# Mutating an antibody Fv against an archaeal thioesterase superfamily protein

Target sequence: MRLDHDLVSSVLKTDGFLRSFKLLGSTIKHDSVQIVIELTDNLLRVGSIMNGGAIATIIDFAGGLAVMNDESVLNEVTTNLSIQYISPVSKGPVTVDAKVLKRGKTISFVQIDIHDADHVLCATALGTWFIFR

Starting Fv: VH: DVQLQESGPSLVKPSQTLSLTCSVTGDLRIVNILSWIRKFPGNRLEYMGYVSKSGYTYYNPSLKSRISITRDTSKNQYYLDLNSVTTEDTATYYCANDDLDYWGQGTLVTVSA VL: DIVLTQSPATLSVTPGNSVSLSCRASQSVSDFLHWYQQKSHESPRLLIKAATTRMSGIPSRFSGSGSGTDFTLSINSVETEDFGMYFCQQDLKQPYTFGGGTKLEIK

Modelled complex:
């Protein structure tokens, strides 16, 4: 599939779960996807920091996008995510950077990083996706 | 519940910059994005762009580099600047929230020599 | 840009009769199609969100239907306060776009 900003926006808006994320921008390169979201009140937990589940969700989404940005890929499913929650996300916009480490025949490997408005690394993840061609 | 109010000059000369203010009161939690929309004579509506509460912007390509949308969070005010106006920029200008469900009352701006 | 084509441009109706207004998108907008009413000297008023969801305070005589490219706003038993302009608007893809409008007027 060949991604562009409009397709990323469309996928977020049409997904019943992901539509709670407000997309501000995206940059798509061959082996990387960056998305920028607003830190809206519905993403916060008690204590006014971004919910850890919301962080995991946007990580999974961004990693899947990076894998899907390959014309030979029909679909993908997440097989593993390992997330380190390094610092609280208390200030938006939130930047999500997904970088493909390797495009295997059946498994792809992606690193995903989350930065807050001050460019502080707040979360980092490694994940694997099963590829359908 | 939120109230939006547009303000600014009603008459602007060609080649000048059109500058408008949107003031927001009430429940600010439902204004994560502030949009500007204009309605031309003849009832054509155009989405101009937005600024988010964190300062991220989107501009309609039809306005190219003429448009700037900014904000002052300490005043709960949002600003539209449209450069190098012509008579074709004569319209009623509105601000609206995220989902375009709360609109200001609109302000008519006439561009005339 | 996604073009929204509204028809008819003008619809003349006797109060008490029912009408349907059409909005057609140049490409699928899923259910990201919204209906607005605008009376003279007022700002647009959101009537129907996401093709079918009537907003709080909107009379039940208003209903919306459709998905993808073809959408309909129905007004059952038009009342005198319903006369004015009606616009559809899509927010699936930037730039957001509006239809050209349908003027509902007394016959």
């Amino acid at each position: 599939m060949r991604l562009d900003h409009d397709l990323v926006s469309s996928v977020l808006k049409t997904d019943g779960f992901l539509r709670s994320f407000k997309l501000l921008g995206s940059t798509i390169k061959h082996d990387s996807v960056q998305i920028v979201i607003e830190l809206t009140d519905n993403l916060l937990r008690v204590g006014s920091i971004m919910n850890g589940g919301a962080i995991a969700t946007i990580i999974d989404f961004a990693g899947g996008l990076a894998v899907m940005n390959d014309e030979s890929v029909l679909n993908e499913v997440t097989t593993n995510l390992s997330i380190q929650y390094i610092s609280p996300v208390s200030k938006g916009p939130v930047t999500v950077d997904a970088k493909v480490l390797k495009r295997g025949k059946t498994i792809s490997f992606v690193q995903i990083d989350i930065h807050d408005a001050d460019h502080v690394l707040c979360a980092t993840a490694l994940g694997t996706w099963f590829i359908f061609r | 519940d939120v109230q939006l109010q547009e303000s600014g000059p009603s008459l602007v000369k060609p080649s000048q910059t059109l500058s408008l203010t949107c003031s927001v009161t009430g429940d600010l939690r439902i204004v994560n994005i502030l949009s500007w929309i204009r309605k031309f004579p003849g009832n054509r509506l155009e989405y101009m762009g937005y600024v988010s509460k964190s300062g991220y912007t989107y501009y309609n390509p039809s306005l190219k580099s003429r448009i700037s949308i900014t904000r002052d969070t300490s005043k709960n005010q949002y600003y539209l600047d449209l450069n190098s106006v012509t008579t074709e920029d004569t319209a009623t200008y509105y601000c609206a929230n995220d989902d375009l469900d709360y609109w200001g009352q609109g302000t008519l701006v006439t561009v005339s020599a | 840009d996604i073009v929204l084509t509204q028809s008819p441009a003008t619809l003349s109706v006797t109060p008490g009769n029912s009408v349907s207004l059409s909005c057609r998108a140049s490409q699928s907008v899923s259910d990201f199609l919204h209906w607005y009413q605008q009376k003279s000297h007022e700002s647009p008023r959101l009537l129907i969100k996401a093709a079918t969801t009537r907003m709080s305070g909107i009379p039940s005589r208003f209903s919306g239907s459709g998905s993808g490219t073809d959408f309909t706003l129905s007004i059952n038993s038009v009342e005198t306060e319903d006369f004015g302009m009606y616009f559809c608007q899509q927010d699936l893809k930037q730039p957001y776009t509006f239809g050209g409008g349908t003027k509902l007027e007394i016959k």

The target is a thioesterase superfamily protein from a Euryarchaeota archaeon, possibly a single domain of it. The antibody's light chain faces a helical stretch bearing target Asp6, Ser10, Lys13 and Thr14, with Arg19 in a nearby loop. The heavy chain covers target Leu24, Gly25 and Val36 on the strands, together with Lys22, Glu38 through Asp41, and Pro93.

All structures and binding changes here come from calculation, and none has been confirmed by measurement. Residues are numbered sequentially along each chain. Each design is compared with the parent sequence, meaning the best one so far.

## CDR-H1 and CDR-L3

Heavy-chain I30R leaves predicted affinity about the same. Neither isoleucine nor arginine makes a steady contact with the target, so the new charge appears to have no partner. The parent sequence stays.

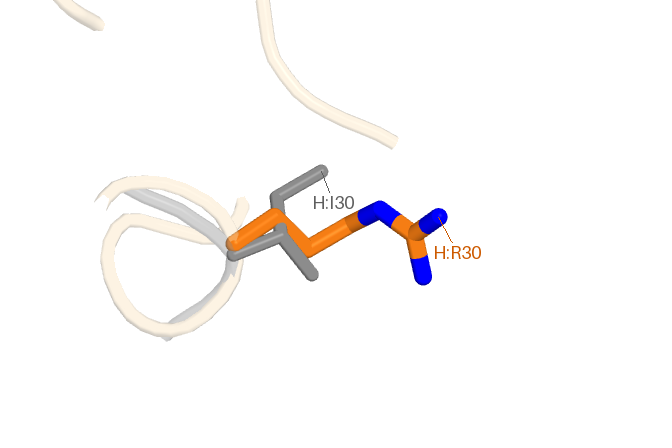
Heavy-chain I30R, with the old side chain gray and the new one orange; target residues, blue in these close-ups, are too distant to be drawn here. In every panel, a dashed line is a polar contact in that particular model; the text counts only contacts that most of the models share.

With light-chain K93F, computed binding goes down. Lys93 lies against target Asp6 and forms a salt bridge with it, whereas the mutant has no reliably modelled pose. Replacing the charged partner of an aspartate with a nonpolar ring is the likely cost, and Lys93 is kept.

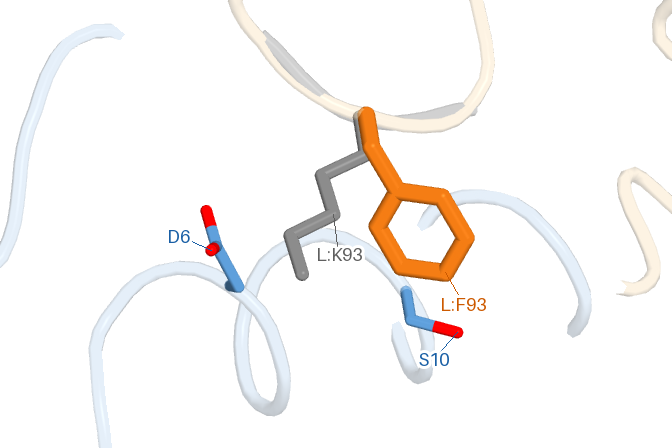
Light-chain K93F beside target Asp6 and Ser10.

Heavy-chain N32Q is strongly disfavored by the calculation. Asn32 rests against target Thr40, but with glutamine the complex cannot be placed with confidence. Both residues carry an amide, so the extra methylene may be more than this spot accommodates. Asn32 remains.

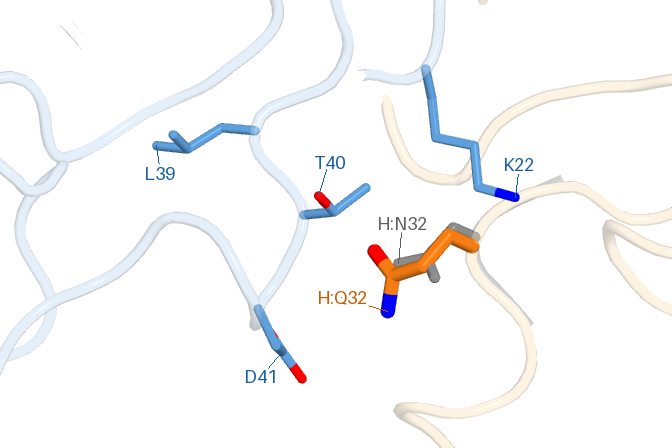
Heavy-chain N32Q with target Lys22, Leu39, Thr40 and Asp41.

## CDR-H2 and the light-chain loops

For heavy-chain Y50F/S54D with light-chain S30N, predicted affinity falls sharply. In the parent sequence, heavy-chain Tyr50 only grazes target Leu24, and light-chain Ser30 has no lasting contact. Heavy-chain Ser54, however, hydrogen-bonds to target Glu38 through both backbone and side chain, and sits against target Pro93.

The mutant gives no dependable pose. An aspartate beside that glutamate could be repelled, although this design cannot separate the three mutations. None is kept.

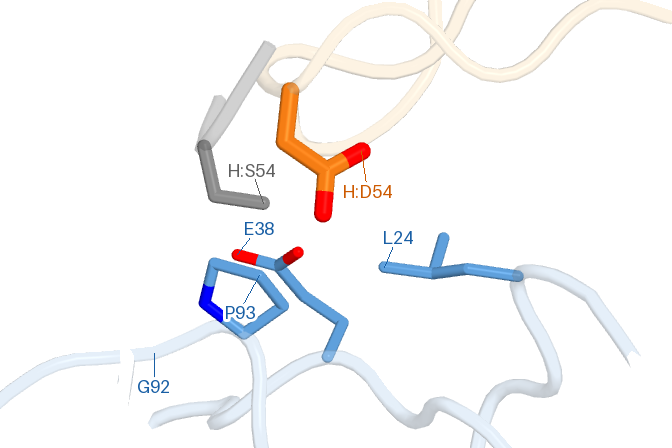
Heavy-chain S54D with target Leu24, Glu38, Gly92 and Pro93.

Light-chain F32V makes computed binding go up by a large margin. Phe32 lies across target Lys13 and Thr14, while the smaller valine touches only Lys13. Elsewhere, heavy-chain Tyr56 gains contact with target Pro93, and heavy-chain Ile33 loses contact with target Lys22.

These contacts do not readily account for so large a gain. Perhaps removing the ring lets the Fv settle more comfortably against the helix. This design becomes the parent sequence.

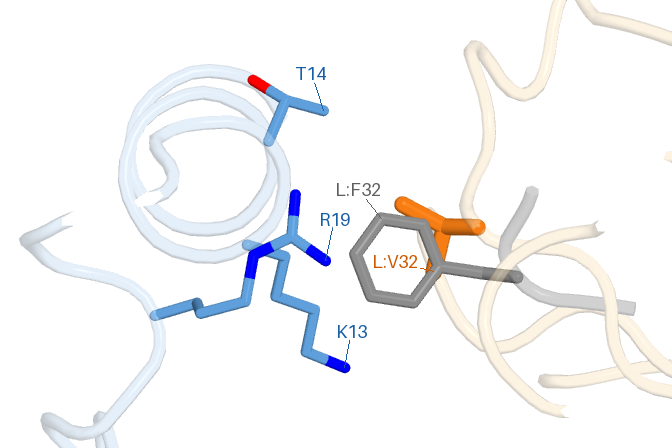
Light-chain F32V with target Lys13, Thr14 and Arg19.

Predicted affinity rises with light-chain A50N. Both alanine and asparagine merely brush target Arg19, so the contacts offer no clear explanation. An amide oxygen can accept a hydrogen bond from arginine, which may make it a better neighbor than a methyl group. Asn50 joins Val32 in the parent sequence.

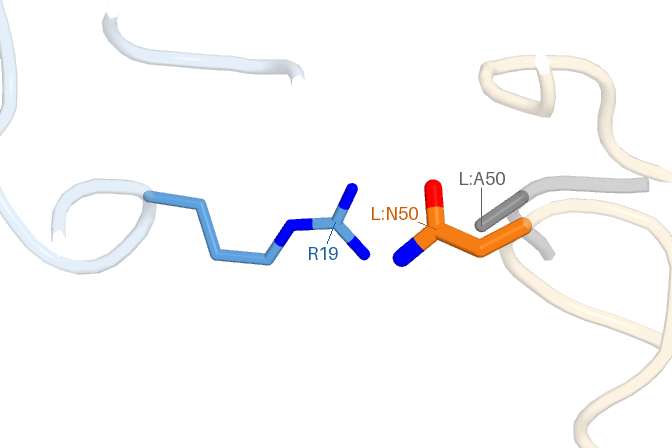
Light-chain A50N near target Arg19.

Heavy-chain I30R/Y56W with light-chain S30A produces no appreciable change in computed binding. Heavy-chain Trp56 covers target Leu24, Val36 and Pro93, as tyrosine does, and also reaches Gly25. Heavy-chain Arg30 again finds no partner, and light-chain residue 30 only skims target Thr14 as either serine or alanine. Wider coverage brings no net predicted gain in this combination, and the parent sequence is unchanged.

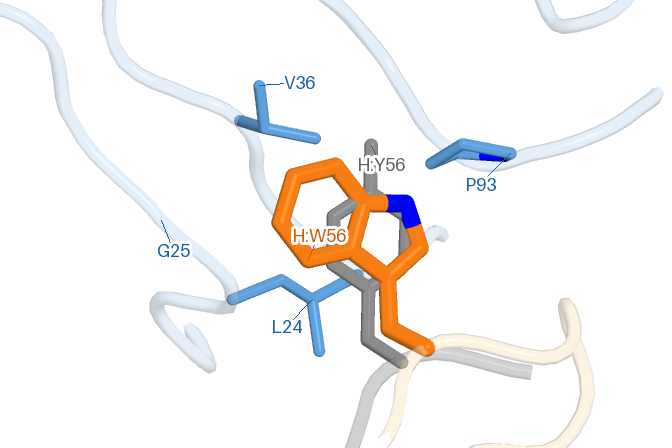
Heavy-chain Y56W with target Leu24, Gly25, Val36 and Pro93.

## Around target Glu38 and Lys13

Predicted affinity is lower with heavy-chain N32H. Histidine leaves target Thr40 to lie against Leu24 and Glu38, hydrogen-bonding to the latter, and the pose shifts. Heavy-chain Tyr56 picks up target Gly25, and light-chain Gln94 picks up target Asp6.

In exchange, heavy-chain Arg29 loses target Asp41, and heavy-chain Lys53 loses its contact with target Glu38 and its hydrogen bond to the Leu39 backbone. The new interactions seem to be worth less than those they displace, so Asn32 stays.

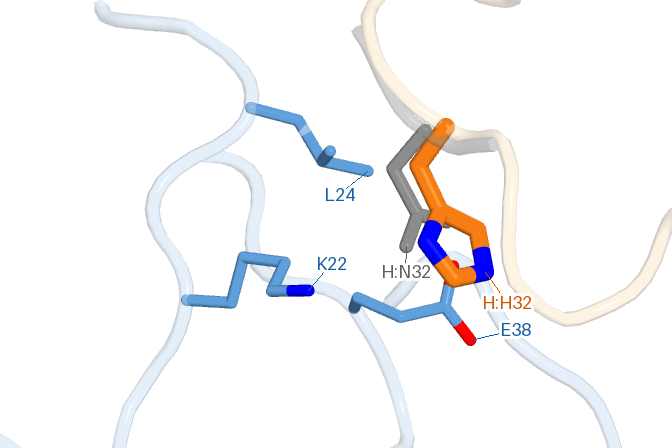
Heavy-chain N32H with target Lys22, Leu24 and Glu38, the old binder laid onto the new pose.

Combining heavy-chain N32Y/Y56S with light-chain Y96V sends computed binding far down. Heavy-chain Tyr32, like histidine, trades target Thr40 for Leu24 and Glu38, and the same Arg29 and Lys53 contacts disappear. Heavy-chain Ser56 no longer holds the nonpolar patch of target Leu24, Val36 and Pro93. Light-chain Val96 lacks the hydrogen bond that Tyr96 makes to target Lys13. Any of these losses could contribute, and the design is set aside.

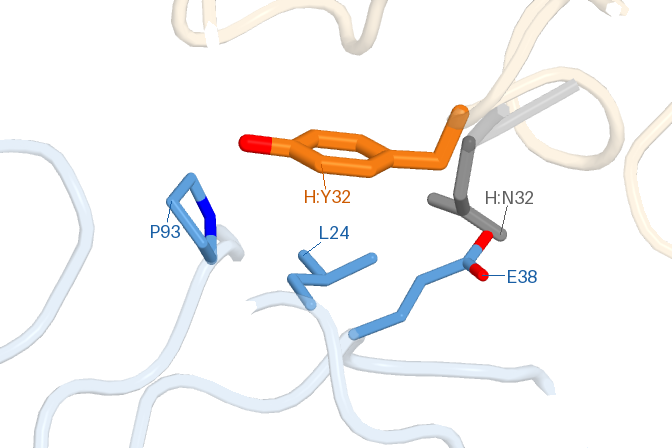
Heavy-chain N32Y with target Leu24, Glu38 and Pro93, the old binder laid onto the new pose.

The calculation strongly disfavors heavy-chain N32V with light-chain L92F/Y96W. The residues replaced all touch the target: Asn32 at Thr40, Leu92 at Ser10, and Tyr96 at Lys13. The mutant's placement is too uncertain to read new contacts from. Larger rings may crowd the helix, and tryptophan lacks tyrosine's hydroxyl, but no single mutation can be blamed. The parent sequence stands.

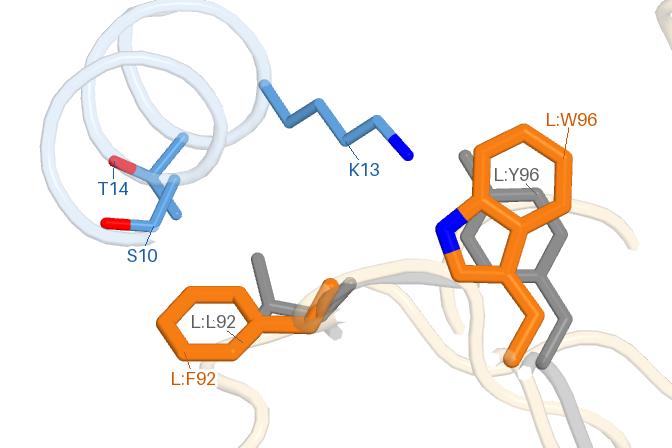
Light-chain L92F/Y96W with target Ser10, Lys13 and Thr14.

With heavy-chain K53H/D99E and light-chain Y96L, predicted affinity falls steeply. Heavy-chain His53 makes only glancing contact with target Glu38 and gives up lysine's hydrogen bond to the Leu39 backbone. Light-chain Leu96 cannot hydrogen-bond to target Lys13 and scarcely reaches it. Heavy-chain Glu99 preserves aspartate's salt bridge to target Lys22, so the other two mutations are the likelier causes. None is carried forward.

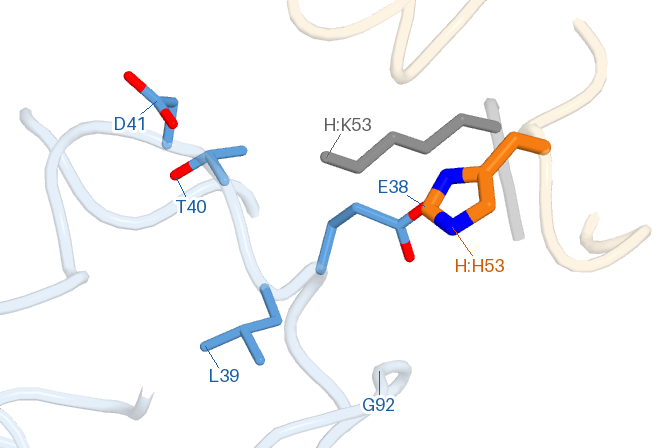
Heavy-chain K53H with target Glu38, Leu39, Thr40, Asp41 and Gly92.

## The Leu24 patch and its surroundings

Heavy-chain Y56W/T57P/L100F is favored by the calculation. Trp56 stays on target Leu24 and Val36, gives up Pro93, and adds a hydrogen bond to the Leu24 backbone. Across the interface, light-chain Lys93 regains its salt bridge with target Asp6.

Heavy-chain residues 57 and 100 have no steady target contact before or after, so any effect of theirs is probably indirect. Proline, for example, restricts the backbone and could help orient the neighboring ring. All three mutations enter the parent sequence.

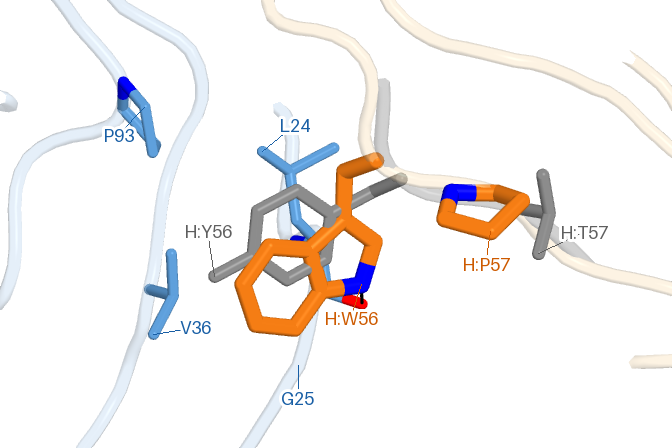
Heavy-chain Y56W/T57P with target Leu24, Gly25, Val36 and Pro93.

On the reversion heavy-chain W56Y, computed binding goes down. Tyrosine recovers target Pro93 but loses the hydrogen bond to the Leu24 backbone. Heavy-chain Arg29 gains a salt bridge with target Asp41 and heavy-chain Asp98 gains contact with target Lys22, while the light-chain Lys93 salt bridge is lost.

This isolates a predicted benefit of tryptophan when Pro57 and Phe100 are present. Since Y56W gave no net gain in its earlier combination, where that backbone bond was absent, the benefit may depend on how the ring is positioned. Trp56 is retained.

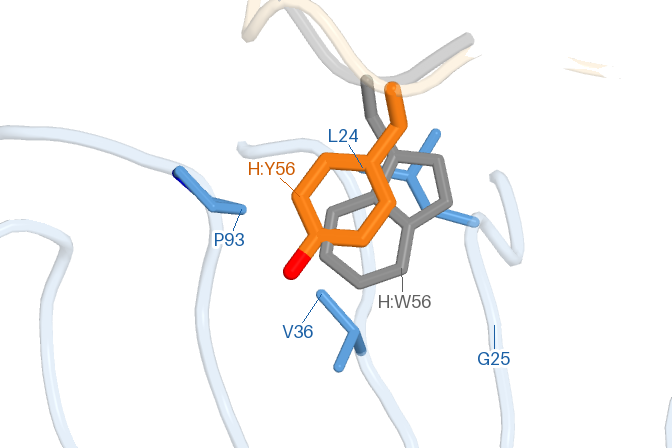
Heavy-chain W56Y with target Leu24, Gly25, Val36 and Pro93.

Predicted affinity is much lower with heavy-chain N32K. Asparagine's contact with target Thr40 gives way to a complex with no trustworthy pose. Although target Glu38 and Asp41 are nearby, a positive charge does not appear to compensate for losing the compact asparagine. The mutation is dropped.

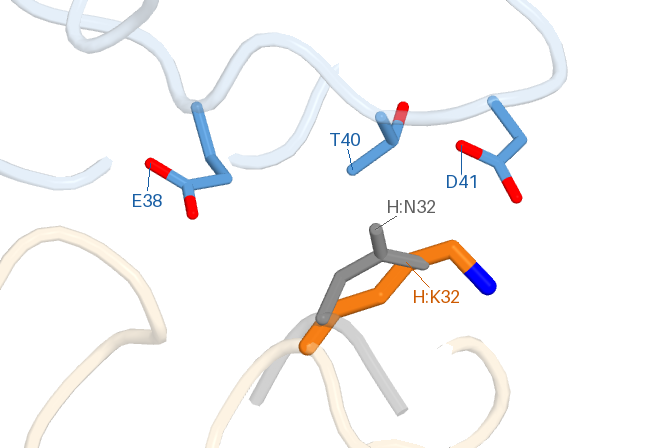
Heavy-chain N32K with target Glu38, Thr40 and Asp41.

## What the predictions favor

The best design carries light-chain F32V/A50N and heavy-chain Y56W/T57P/L100F. Its predicted affinity is far higher than that of the starting Fv, and its interface is modelled with confidence.

Final Fv: VH: DVQLQESGPSLVKPSQTLSLTCSVTGDLRIVNILSWIRKFPGNRLEYMGYVSKSGWPYYNPSLKSRISITRDTSKNQYYLDLNSVTTEDTATYYCANDDFDYWGQGTLVTVSA VL: DIVLTQSPATLSVTPGNSVSLSCRASQSVSDVLHWYQQKSHESPRLLIKNATTRMSGIPSRFSGSGSGTDFTLSINSVETEDFGMYFCQQDLKQPYTFGGGTKLEIK

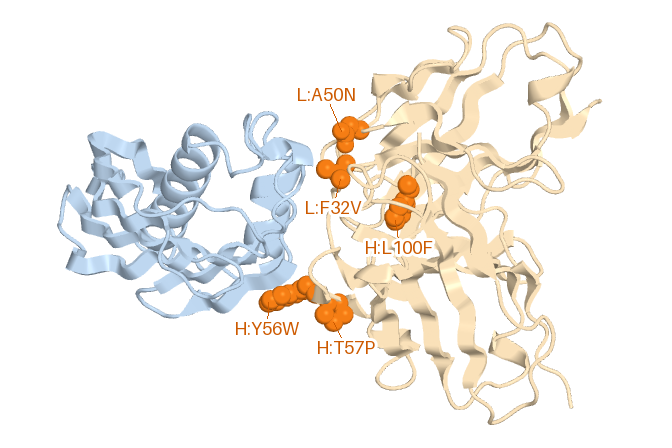
The whole final complex, with the target pale blue, the binder pale orange, and side chains that differ from the start as orange spheres.

Along the target helix, the predictions favor compact valine over phenylalanine at light-chain 32 and a positive charge at light-chain 93, opposite Asp6. Target Lys13 is held by the polar light-chain residues Asp91 and Tyr96, and Ser10 is covered by light-chain Leu92. In the final model, target Arg19 accepts light-chain Asp31 as a salt-bridge partner and hydrogen-bonds to light-chain Asn50.

On the heavy chain, the calculation prefers a large aromatic at 56 over target Leu24 and Val36, ideally tryptophan bonded to the Leu24 backbone. Ser52 and Ser54 offer small hydrogen-bonding side chains to target Glu38, Lys53 reaches the target Leu39 backbone, and acidic residue 99 pairs with target Lys22.

The clearest thing to avoid is replacing heavy-chain Asn32 beside target Thr40, since every design that does so has lower predicted affinity. Designs that replace light-chain Tyr96, alter heavy-chain Lys53 or put an acid at heavy-chain 54 are also disfavored, though those mutations are seen only in combinations.